# Design review: a nanobody against an archaeal resolvase N-terminal domain

The starting design was a 117-residue nanobody modelled against the N-terminal domain of an archaeal resolvase. Structures and binding outcomes alike were computed predictions, not measurements. Numbering runs sequentially along each chain, not by an antibody scheme.

Target: MTTQCPRCEGPRFAVRVPSELATYTESTALDCCRHCLSVTPGDPDNVSSEPPFQSIIQRFPTGTEGVAFLVLLDKLDSLALNRREIESLVDYLETNGVDLFLTLDRLLDELEVDPYLDLGRRRDQLEQMLD

Starting nanobody: QVQLAESGGGLVQPGGSLRLSCSASGGIFVGYDMGWYRQAPGKQRELVASISSGRRGRTNYADSVKGRFTISRDNVEKRVYLEMNNLKPEDTAVYYCNARFLTKNYWGQGTQVTVSS

The two are predicted to dock like this:
Amino acid sequence: MTTQCPRCEGPRFAVRVPSELATYTESTALDCCRHCLSVTPGDPDNVSSEPPFQSIIQRFPTGTEGVAFLVLLDKLDSLALNRREIESLVDYLETNGVDLFLTLDRLLDELEVDPYLDLGRRRDQLEQMLD
Amino acid sequence: QVQLAESGGGLVQPGGSLRLSCSASGGIFVGYDMGWYRQAPGKQRELVASISSGRRGRTNYADSVKGRFTISRDNVEKRVYLEMNNLKPEDTAVYYCNARFLTKNYWGQGTQVTVSS
């Protein structure tokens, strides 16, 4: 069942949080808006078998890395409070083949709806933090 | 974007009982970790009790309320309860319902509990 995003009325999908990500989140499922990227709790008993990450943008990370990227975005919205967790998650993503800043830049260029966080500012803050 | 509303607070004598209720709207309620916090005048807000997301909801209690307070949730009616027994004057505070998901916390407006003879 798809509910409309309460922020932008865009379509949503639910995805299971793989156990590999337990270090970064206690959540077991996420419900993500394809347009603005806002996340809310998902029902782990009712998740997509093929989460459509690439309907967000063509080169959005898929599988576990797609979920990890969504968790990263949530942590970036409170970057100062989550510094260590962000650094660890960035390392995880890059070790597993996600070009983090390229992906963020593509989101800034290609999203038709403004994302739920100030993505441009958070991207710049992240770059400074990792420098 | 969950919205929370508390009820059930009031004035009670020491040794008495109250039951707080929190109604939630918006989102998939079963996916939120829920909790009750309290704040007495001049003190910081403190956790009283929590109940994890999911159907098997694990509970946790502050040492000061163990054995006297019970948290529960009703995922069908989207409510969280705090049953408070053997109330003491030090339980006097504004009690807040809390929902948590990832890094986000959502709060109700609070309900006053006063324990006084």
């Amino acid at each position: 069942m798809t509910t409309q995003c309460p922020r932008c009325e865009g379509p949503r999908f639910a995805v299971r949080v793989p156990s590999e990500l337990a270090t970064y989140t206690e959540s077991t499922a996420l419900d993500c808006c394809r347009h603005c990227l806002s996340v809310t709790p998902g029902d782990p008993d009712n998740v997509s078998s093929e989460p459509p990450f690439q309907s967000i943008i063509q080169r959005f990370p898929t599988g576990t890395e797609g979920v990890a990227f969504l968790v990263l975005l949530d942590k970036l919205d409170s970057l100062a409070l989550n510094r260590r967790e962000i650094e660890s998650l960035v390392d995880y993503l890059e070790t597993n083949g996600v070009d983090l800043f390229l992906t963020l830049d593509r989101l800034l260029d290609e999203l038709e709806v403004d994302p739920y966080l100030d993505l441009g500012r958070r991207r710049d803050q992240l770059e400074q933090m990792l420098d | 974007q969950v919205q929370l509303a508390e009820s059930g607070g009031g004035l009670v004598q020491p040794g008495g009982s109250l039951r707080l209720s929190c109604s939630a709207s918006g989102g998939i309620f079963v996916g939120y970790d829920m909790g009750w916090y309290r704040q007495a005048p001049g003190k910081q807000r403190e956790l009283v009790a929590s109940i994890s997301s999911g159907r098997r909801g694990r509970t946790n209690y502050a040492d000061s309320v163990k054995g006297r307070f019970t948290i529960s949730r009703d995922n069908v009616e989207k409510r969280v309860y705090l049953e408070m027994n053997n109330l003491k004057p030090e339980d006097t505070a504004v009690y807040y319902c809390n929902a948590r998901f990832l890094t986000k916390n959502y709060w109700g407006q609070g309900t006053q509990v006063t324990v006084s003879s």

In CDR3, Phe101 lay against target Leu30 and the Val39–Pro41 strand, and Leu102 against target Leu30 and Asp74. Binder Thr103 hydrogen-bonded to helical target Asp74, while binder Lys104 formed salt bridges with Asp74 and Asp77. In CDR1, Ile28 touched target Gly42, Tyr32 met target Pro41, and Asp33 sat near target Glu26. CDR2's Arg55 paired with target Asp45.

## Phe101→Val and Thr103→Asn

With these replacements, recognition of the target was predicted to deteriorate. The variant had no reliable placement. Valine probably could not cover the target strand as phenylalanine had, and asparagine may have fitted poorly beside target Asp74, but their effects were not separated.

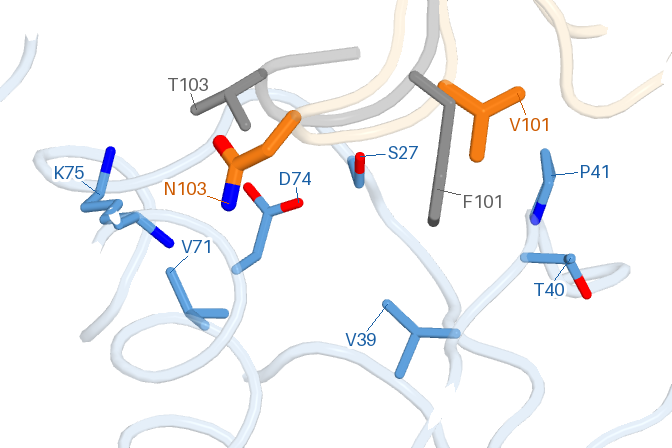
Phe101→Val and Thr103→Asn overlaid on the earlier pose near target Val39, Pro41 and Asp74, with old side chains gray, new ones orange and target residues blue. Throughout, dashed lines are the polar contacts of just the one model drawn; some don't hold up in repeat predictions, and the text doesn't count them.

## Phe101→Ser and Leu102→Pro

Incorporating this pair reduced predicted affinity, and the model found no convincing pose. Both original side chains had rested on target Leu30. Serine offers little nonpolar surface and proline constrains the backbone, so either could have unsettled CDR3.

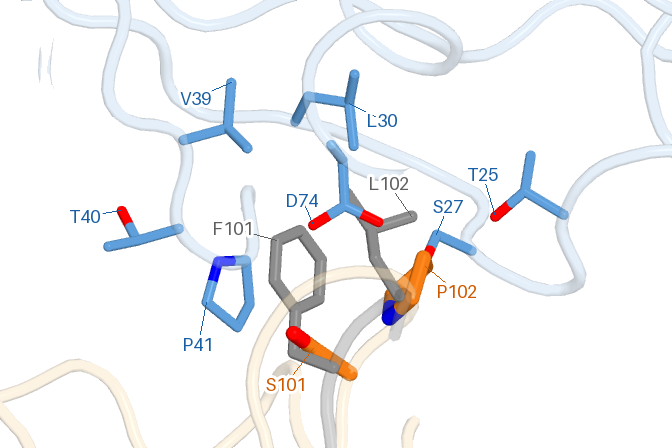
Phe101→Ser and Leu102→Pro overlaid on the earlier pose near target Leu30, Val39 and Asp74.

## Phe101→Arg

The computed binding verdict on this single replacement was worse. Docking became uncertain, suggesting that a flexible, charged side chain was a poor substitute for a flat ring on target Leu30, Val39 and Pro41.

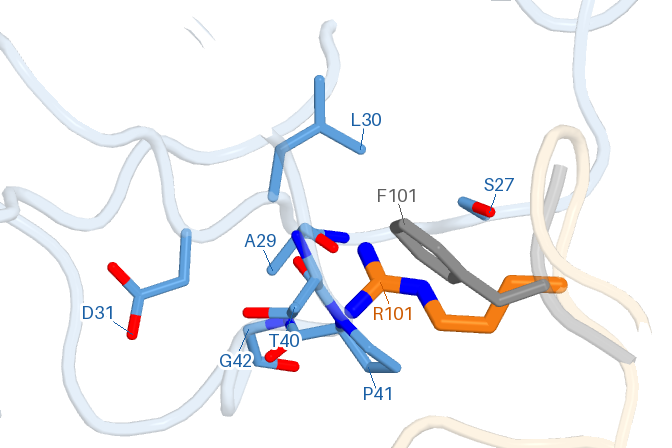
Phe101→Arg overlaid on the earlier pose near target Leu30, Thr40 and Pro41.

## Thr103→Ile and Lys104→Arg

When both were made, modelled recognition deteriorated. No dependable pose emerged. Arginine kept the positive charge that had faced target Asp74 and Asp77, though in a bulkier form, while isoleucine removed a hydroxyl suited to bonding with Asp74. Either could have been responsible.

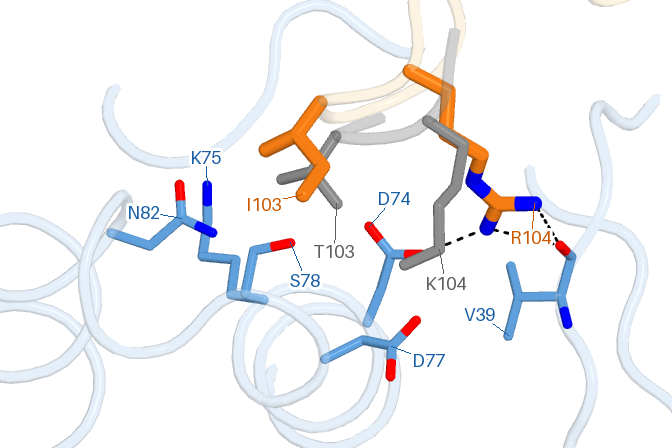
Thr103→Ile and Lys104→Arg with target Asp74, Lys75 and Asp77.

## Leu102→Arg and Thr103→Ser

Introducing these replacements lowered expected affinity and left the binding mode unresolved. Serine retained a hydroxyl but lacked threonine's methyl group, which may have helped packing against target Asp74 and Lys75. Arginine put charge where leucine had met the nonpolar target Leu30.

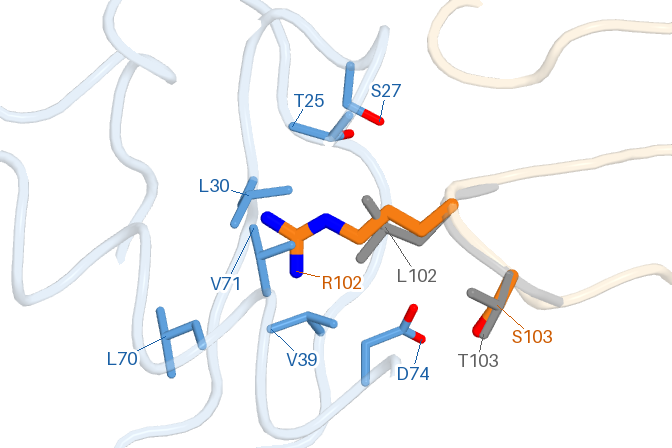
Leu102→Arg and Thr103→Ser overlaid on the earlier pose near target Leu30, Val71 and Asp74.

## Phe101→Tyr

For tyrosine, the binding prediction worsened. One added hydroxyl was enough to leave the nanobody without a credible pose. The ring's site along target Val39–Pro41 may have lacked room or a partner for a polar tip.

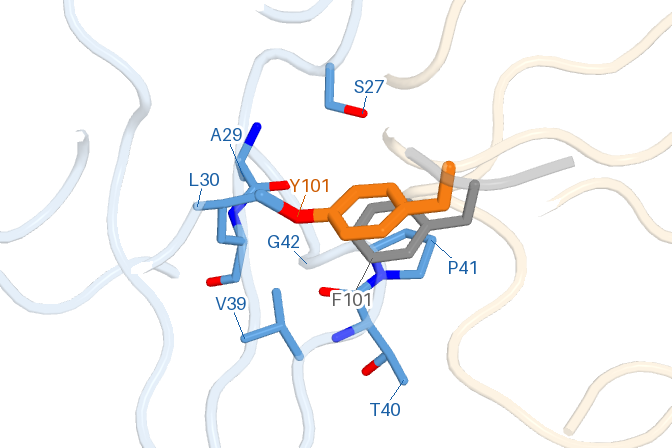
Phe101→Tyr with target Leu30, Val39 and Pro41.

## Gly31→Phe and Thr103→Gly

With this pair in place, recognition was expected to decline. The complex could not be modelled with confidence. Binder Gly31 had only grazed target Pro41, so a ring there might have crowded the surface, while glycine at 103 gave up all side-chain contact with target Asp74 and Lys75.

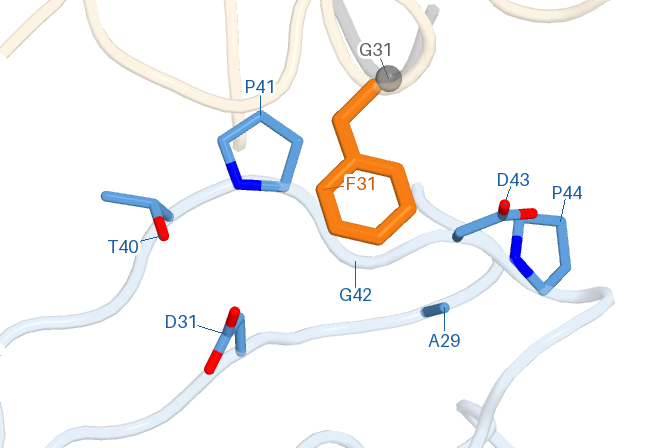
Gly31→Phe overlaid on the earlier pose near target Thr40, Pro41 and Gly42.

## Ile28→Asn and Gly31→Val

Incorporating these CDR1 replacements weakened predicted binding, and placement was again unreliable. Asparagine made the side chain facing target Gly42 polar, and valine added branching near target Pro41. Poorer packing and loop strain were both plausible. The starting sequence remained the working design.

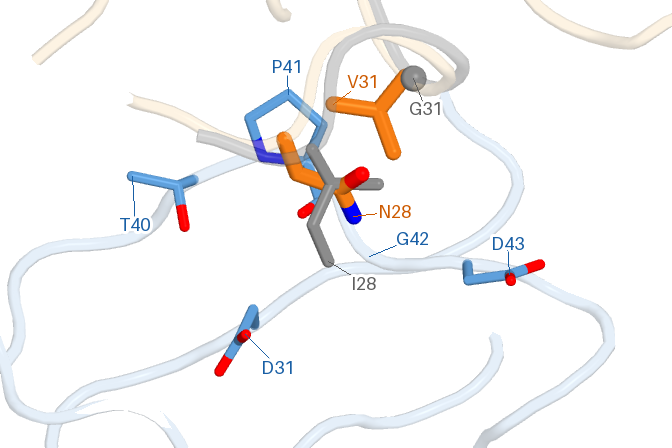
Ile28→Asn and Gly31→Val overlaid on the earlier pose near target Pro41, Gly42 and Asp43.

## Ile28→Leu and Arg55→Ala

Here the computed binding verdict improved. Leucine kept the contact with target Gly42 and also reached Asp43. Position 55 exchanged its salt bridge to target Asp45 for a backbone hydrogen bond to the same residue.

New hydrogen bonds also joined binder Ser53 to target Thr28 and the binder Leu102 backbone to target Ser27, suggesting that the loops had settled differently. Both replacements entered the working design, with their separate contributions unresolved.

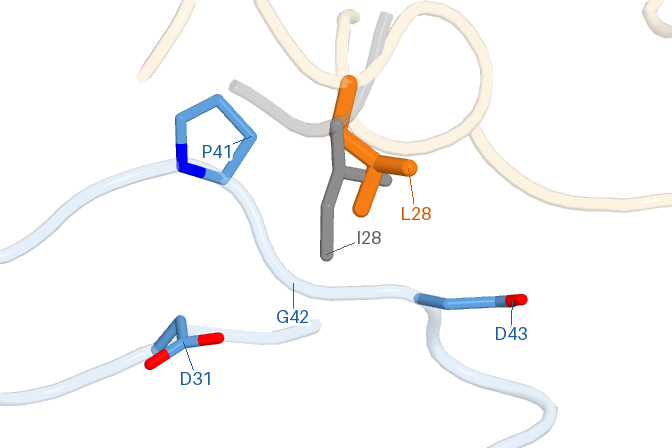
Ile28→Leu with target Pro41, Gly42 and Asp43.

## Val30→Ile and Ser53→Ala

Once these were made, predicted recognition improved over the updated working design. Isoleucine lay against target Asp43 as valine had, with slightly more surface to offer. Alanine gave up the hydrogen bond to target Thr28 and only brushed Thr28 and Pro44. The contacts did not clearly explain the gain. Both replacements were carried forward.

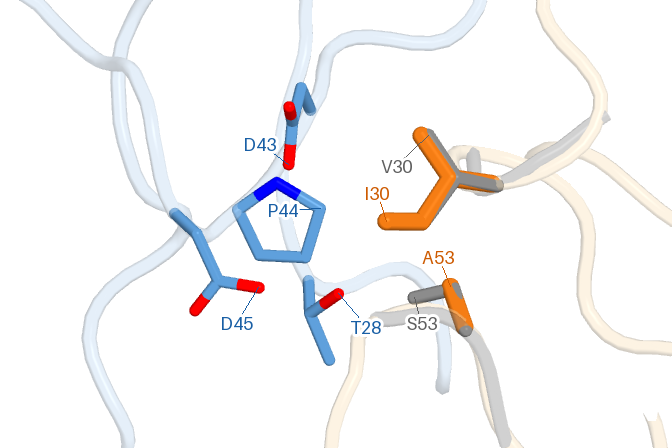
Val30→Ile and Ser53→Ala with target Thr28, Asp43 and Pro44.

## Leu28→Ile and Thr103→Glu

Incorporating this pair sharply reduced expected affinity. No trustworthy pose remained. Isoleucine reverted the residue lying along target Gly42 and Asp43, and glutamate swapped a hydrogen-bond donor for a negative charge beside target Asp74, which could have been repulsive.

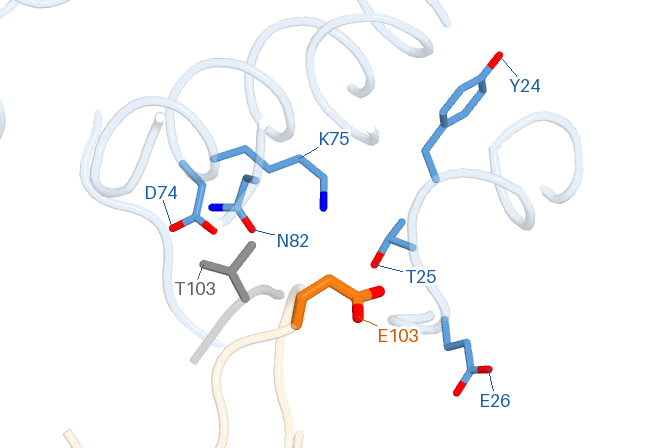
Thr103→Glu with target Glu26, Asp74 and Lys75.

## Gly31→Arg and Arg100→Gln

The predicted verdict on binding was far worse, with the nanobody's position left in doubt. Binder Arg100 had formed a salt bridge with target Glu26 that neutral glutamine could not reproduce. Arginine at 31 also added bulk where glycine had skimmed target Pro41 and Gly42. The loss could not be assigned to either alone.

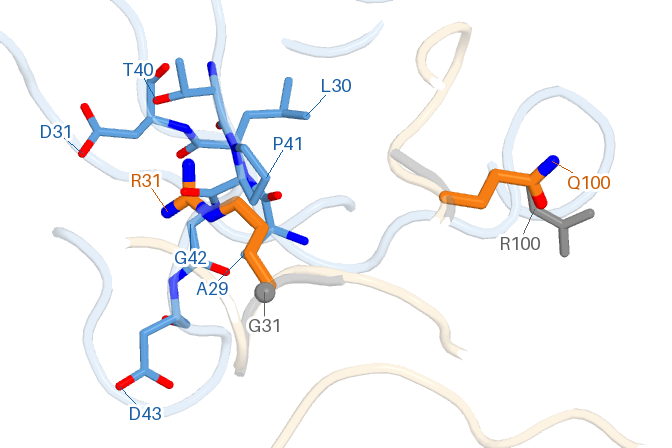
Gly31→Arg and Arg100→Gln overlaid on the earlier pose near target Pro41, Gly42 and Asp43.

## Leu28→Ile

When this reversion was made alone, modelled recognition deteriorated. Isoleucine still touched target Gly42 but no longer reached Asp43. Binder Ile30 also lost target Asp43, binder Ala55 its backbone bond to target Asp45, and binder Phe101 its contact with target Ser27. Leucine, which branches farther from the backbone, apparently helped seat several loops, and it stayed.

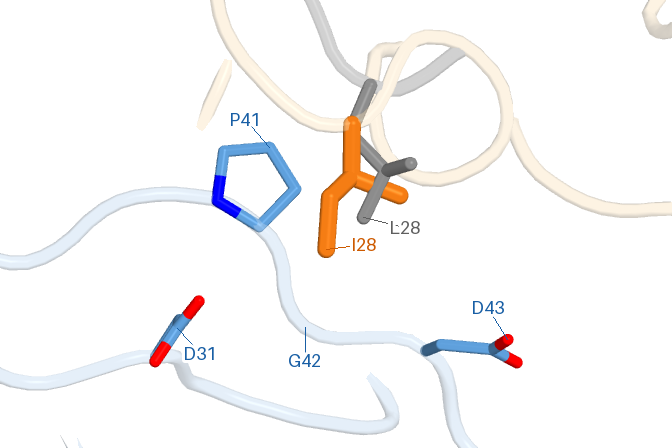
Leu28→Ile with target Pro41, Gly42 and Asp43.

## Thr103→Glu

Introducing glutamate alone cut predicted affinity steeply and left no convincing pose. This replacement was therefore enough to produce a loss like that of the earlier pair. Threonine had bonded to target Asp74 through both backbone and side chain, and a longer, acidic residue probably clashed with that carboxylate despite the neighbouring target Lys75.

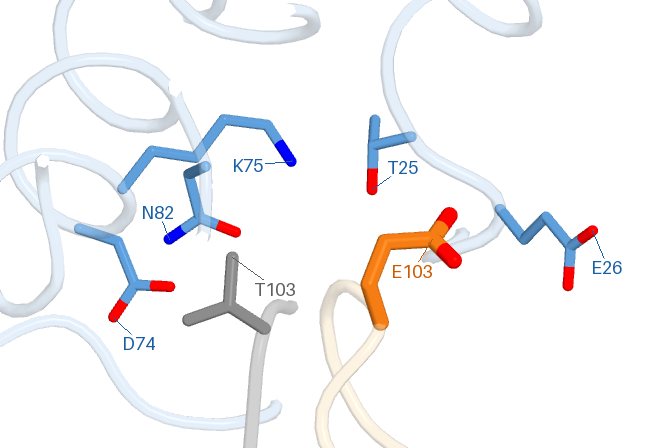
Thr103→Glu with target Asp74, Lys75 and Asn82.

## Tyr32→Glu and Phe101→Leu

For this variant, the computed binding verdict worsened greatly. Its orientation could not be established. Both aromatic rings that had rested on target Pro41 were gone. Leucine preserved nonpolar character without the flat face, and glutamate brought charge to an already acidic surface, so either might have contributed.

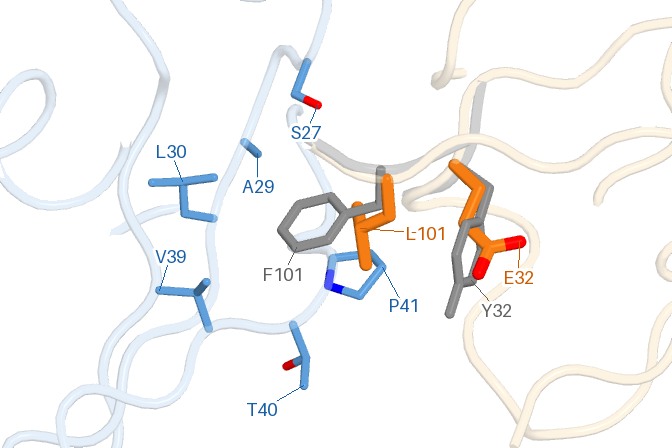
Tyr32→Glu and Phe101→Leu overlaid on the earlier pose near target Leu30, Val39 and Pro41.

## Tyr32→Phe and Phe101→Tyr

With these two rings exchanged, recognition was predicted to deteriorate severely. Keeping aromatic residues at both positions beside target Pro41 did not preserve a reliable pose. The result agreed with the earlier loss from Phe101→Tyr, leaving the importance of the binder Tyr32 hydroxyl unknown.

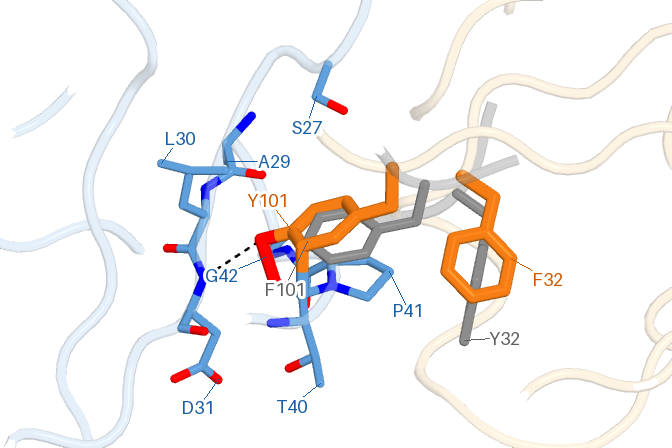
Tyr32→Phe and Phe101→Tyr with target Leu30, Thr40 and Pro41.

## Asp33→Asn

Incorporating this replacement strongly boosted predicted affinity. Binder Asp33 had held a negative charge close to target Glu26, whereas asparagine hydrogen-bonded to that residue's backbone. An amide of nearly the same size apparently relieved the repulsion while supplying a donor. The replacement was kept.

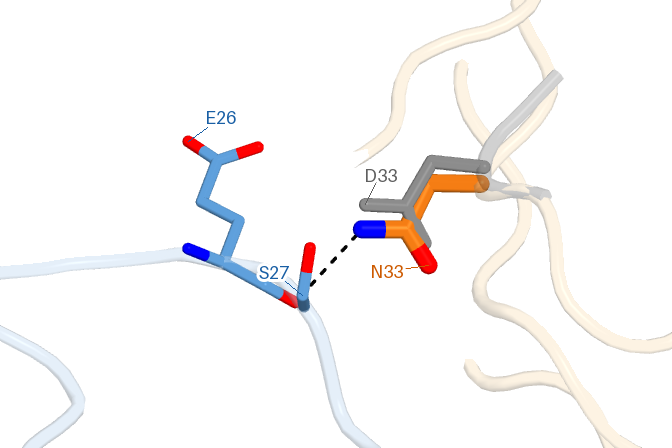
Asp33→Asn with target Glu26 and Ser27.

## The resulting design and the target's preferences

The best design combined Ile28→Leu, Val30→Ile, Asp33→Asn, Ser53→Ala and Arg55→Ala, leaving CDR3 unchanged. It had a confidently modelled interface and was predicted to bind far better than the start.

Final nanobody: QVQLAESGGGLVQPGGSLRLSCSASGGLFIGYNMGWYRQAPGKQRELVASISAGARGRTNYADSVKGRFTISRDNVEKRVYLEMNNLKPEDTAVYYCNARFLTKNYWGQGTQVTVSS

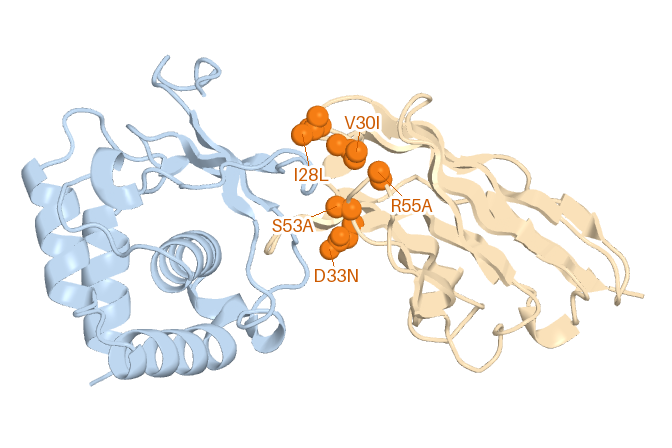
The final complex, with the target pale blue, the binder pale orange and side chains that differ from the start as orange spheres.

The predictions favored a nonpolar centre with well-matched polar edges. Binder Phe101 covered target Leu30 and Val39–Pro41, flanked by binder Leu102 and Tyr32, and even tyrosine was a poor substitute for it. Binder Thr103 supplied a compact hydrogen-bond donor for target Asp74, with binder Lys104 adding positive charge. Near target Glu26, the preferred arrangement was neutral Asn33 alongside positive Arg100 on the binder.

Along the target's Gly42–Asp45 loop, the models favored leucine over isoleucine at binder position 28. Binder Ile30, Ala53 and Ala55 suited that loop too, though each was tested only in a pair. The clearest things to avoid were replacing Phe101 and placing acidic side chains at binder positions 33 or 103. Enlarging binder Gly31 also warranted caution, since every variant that did so fared worse in prediction, although always alongside another replacement.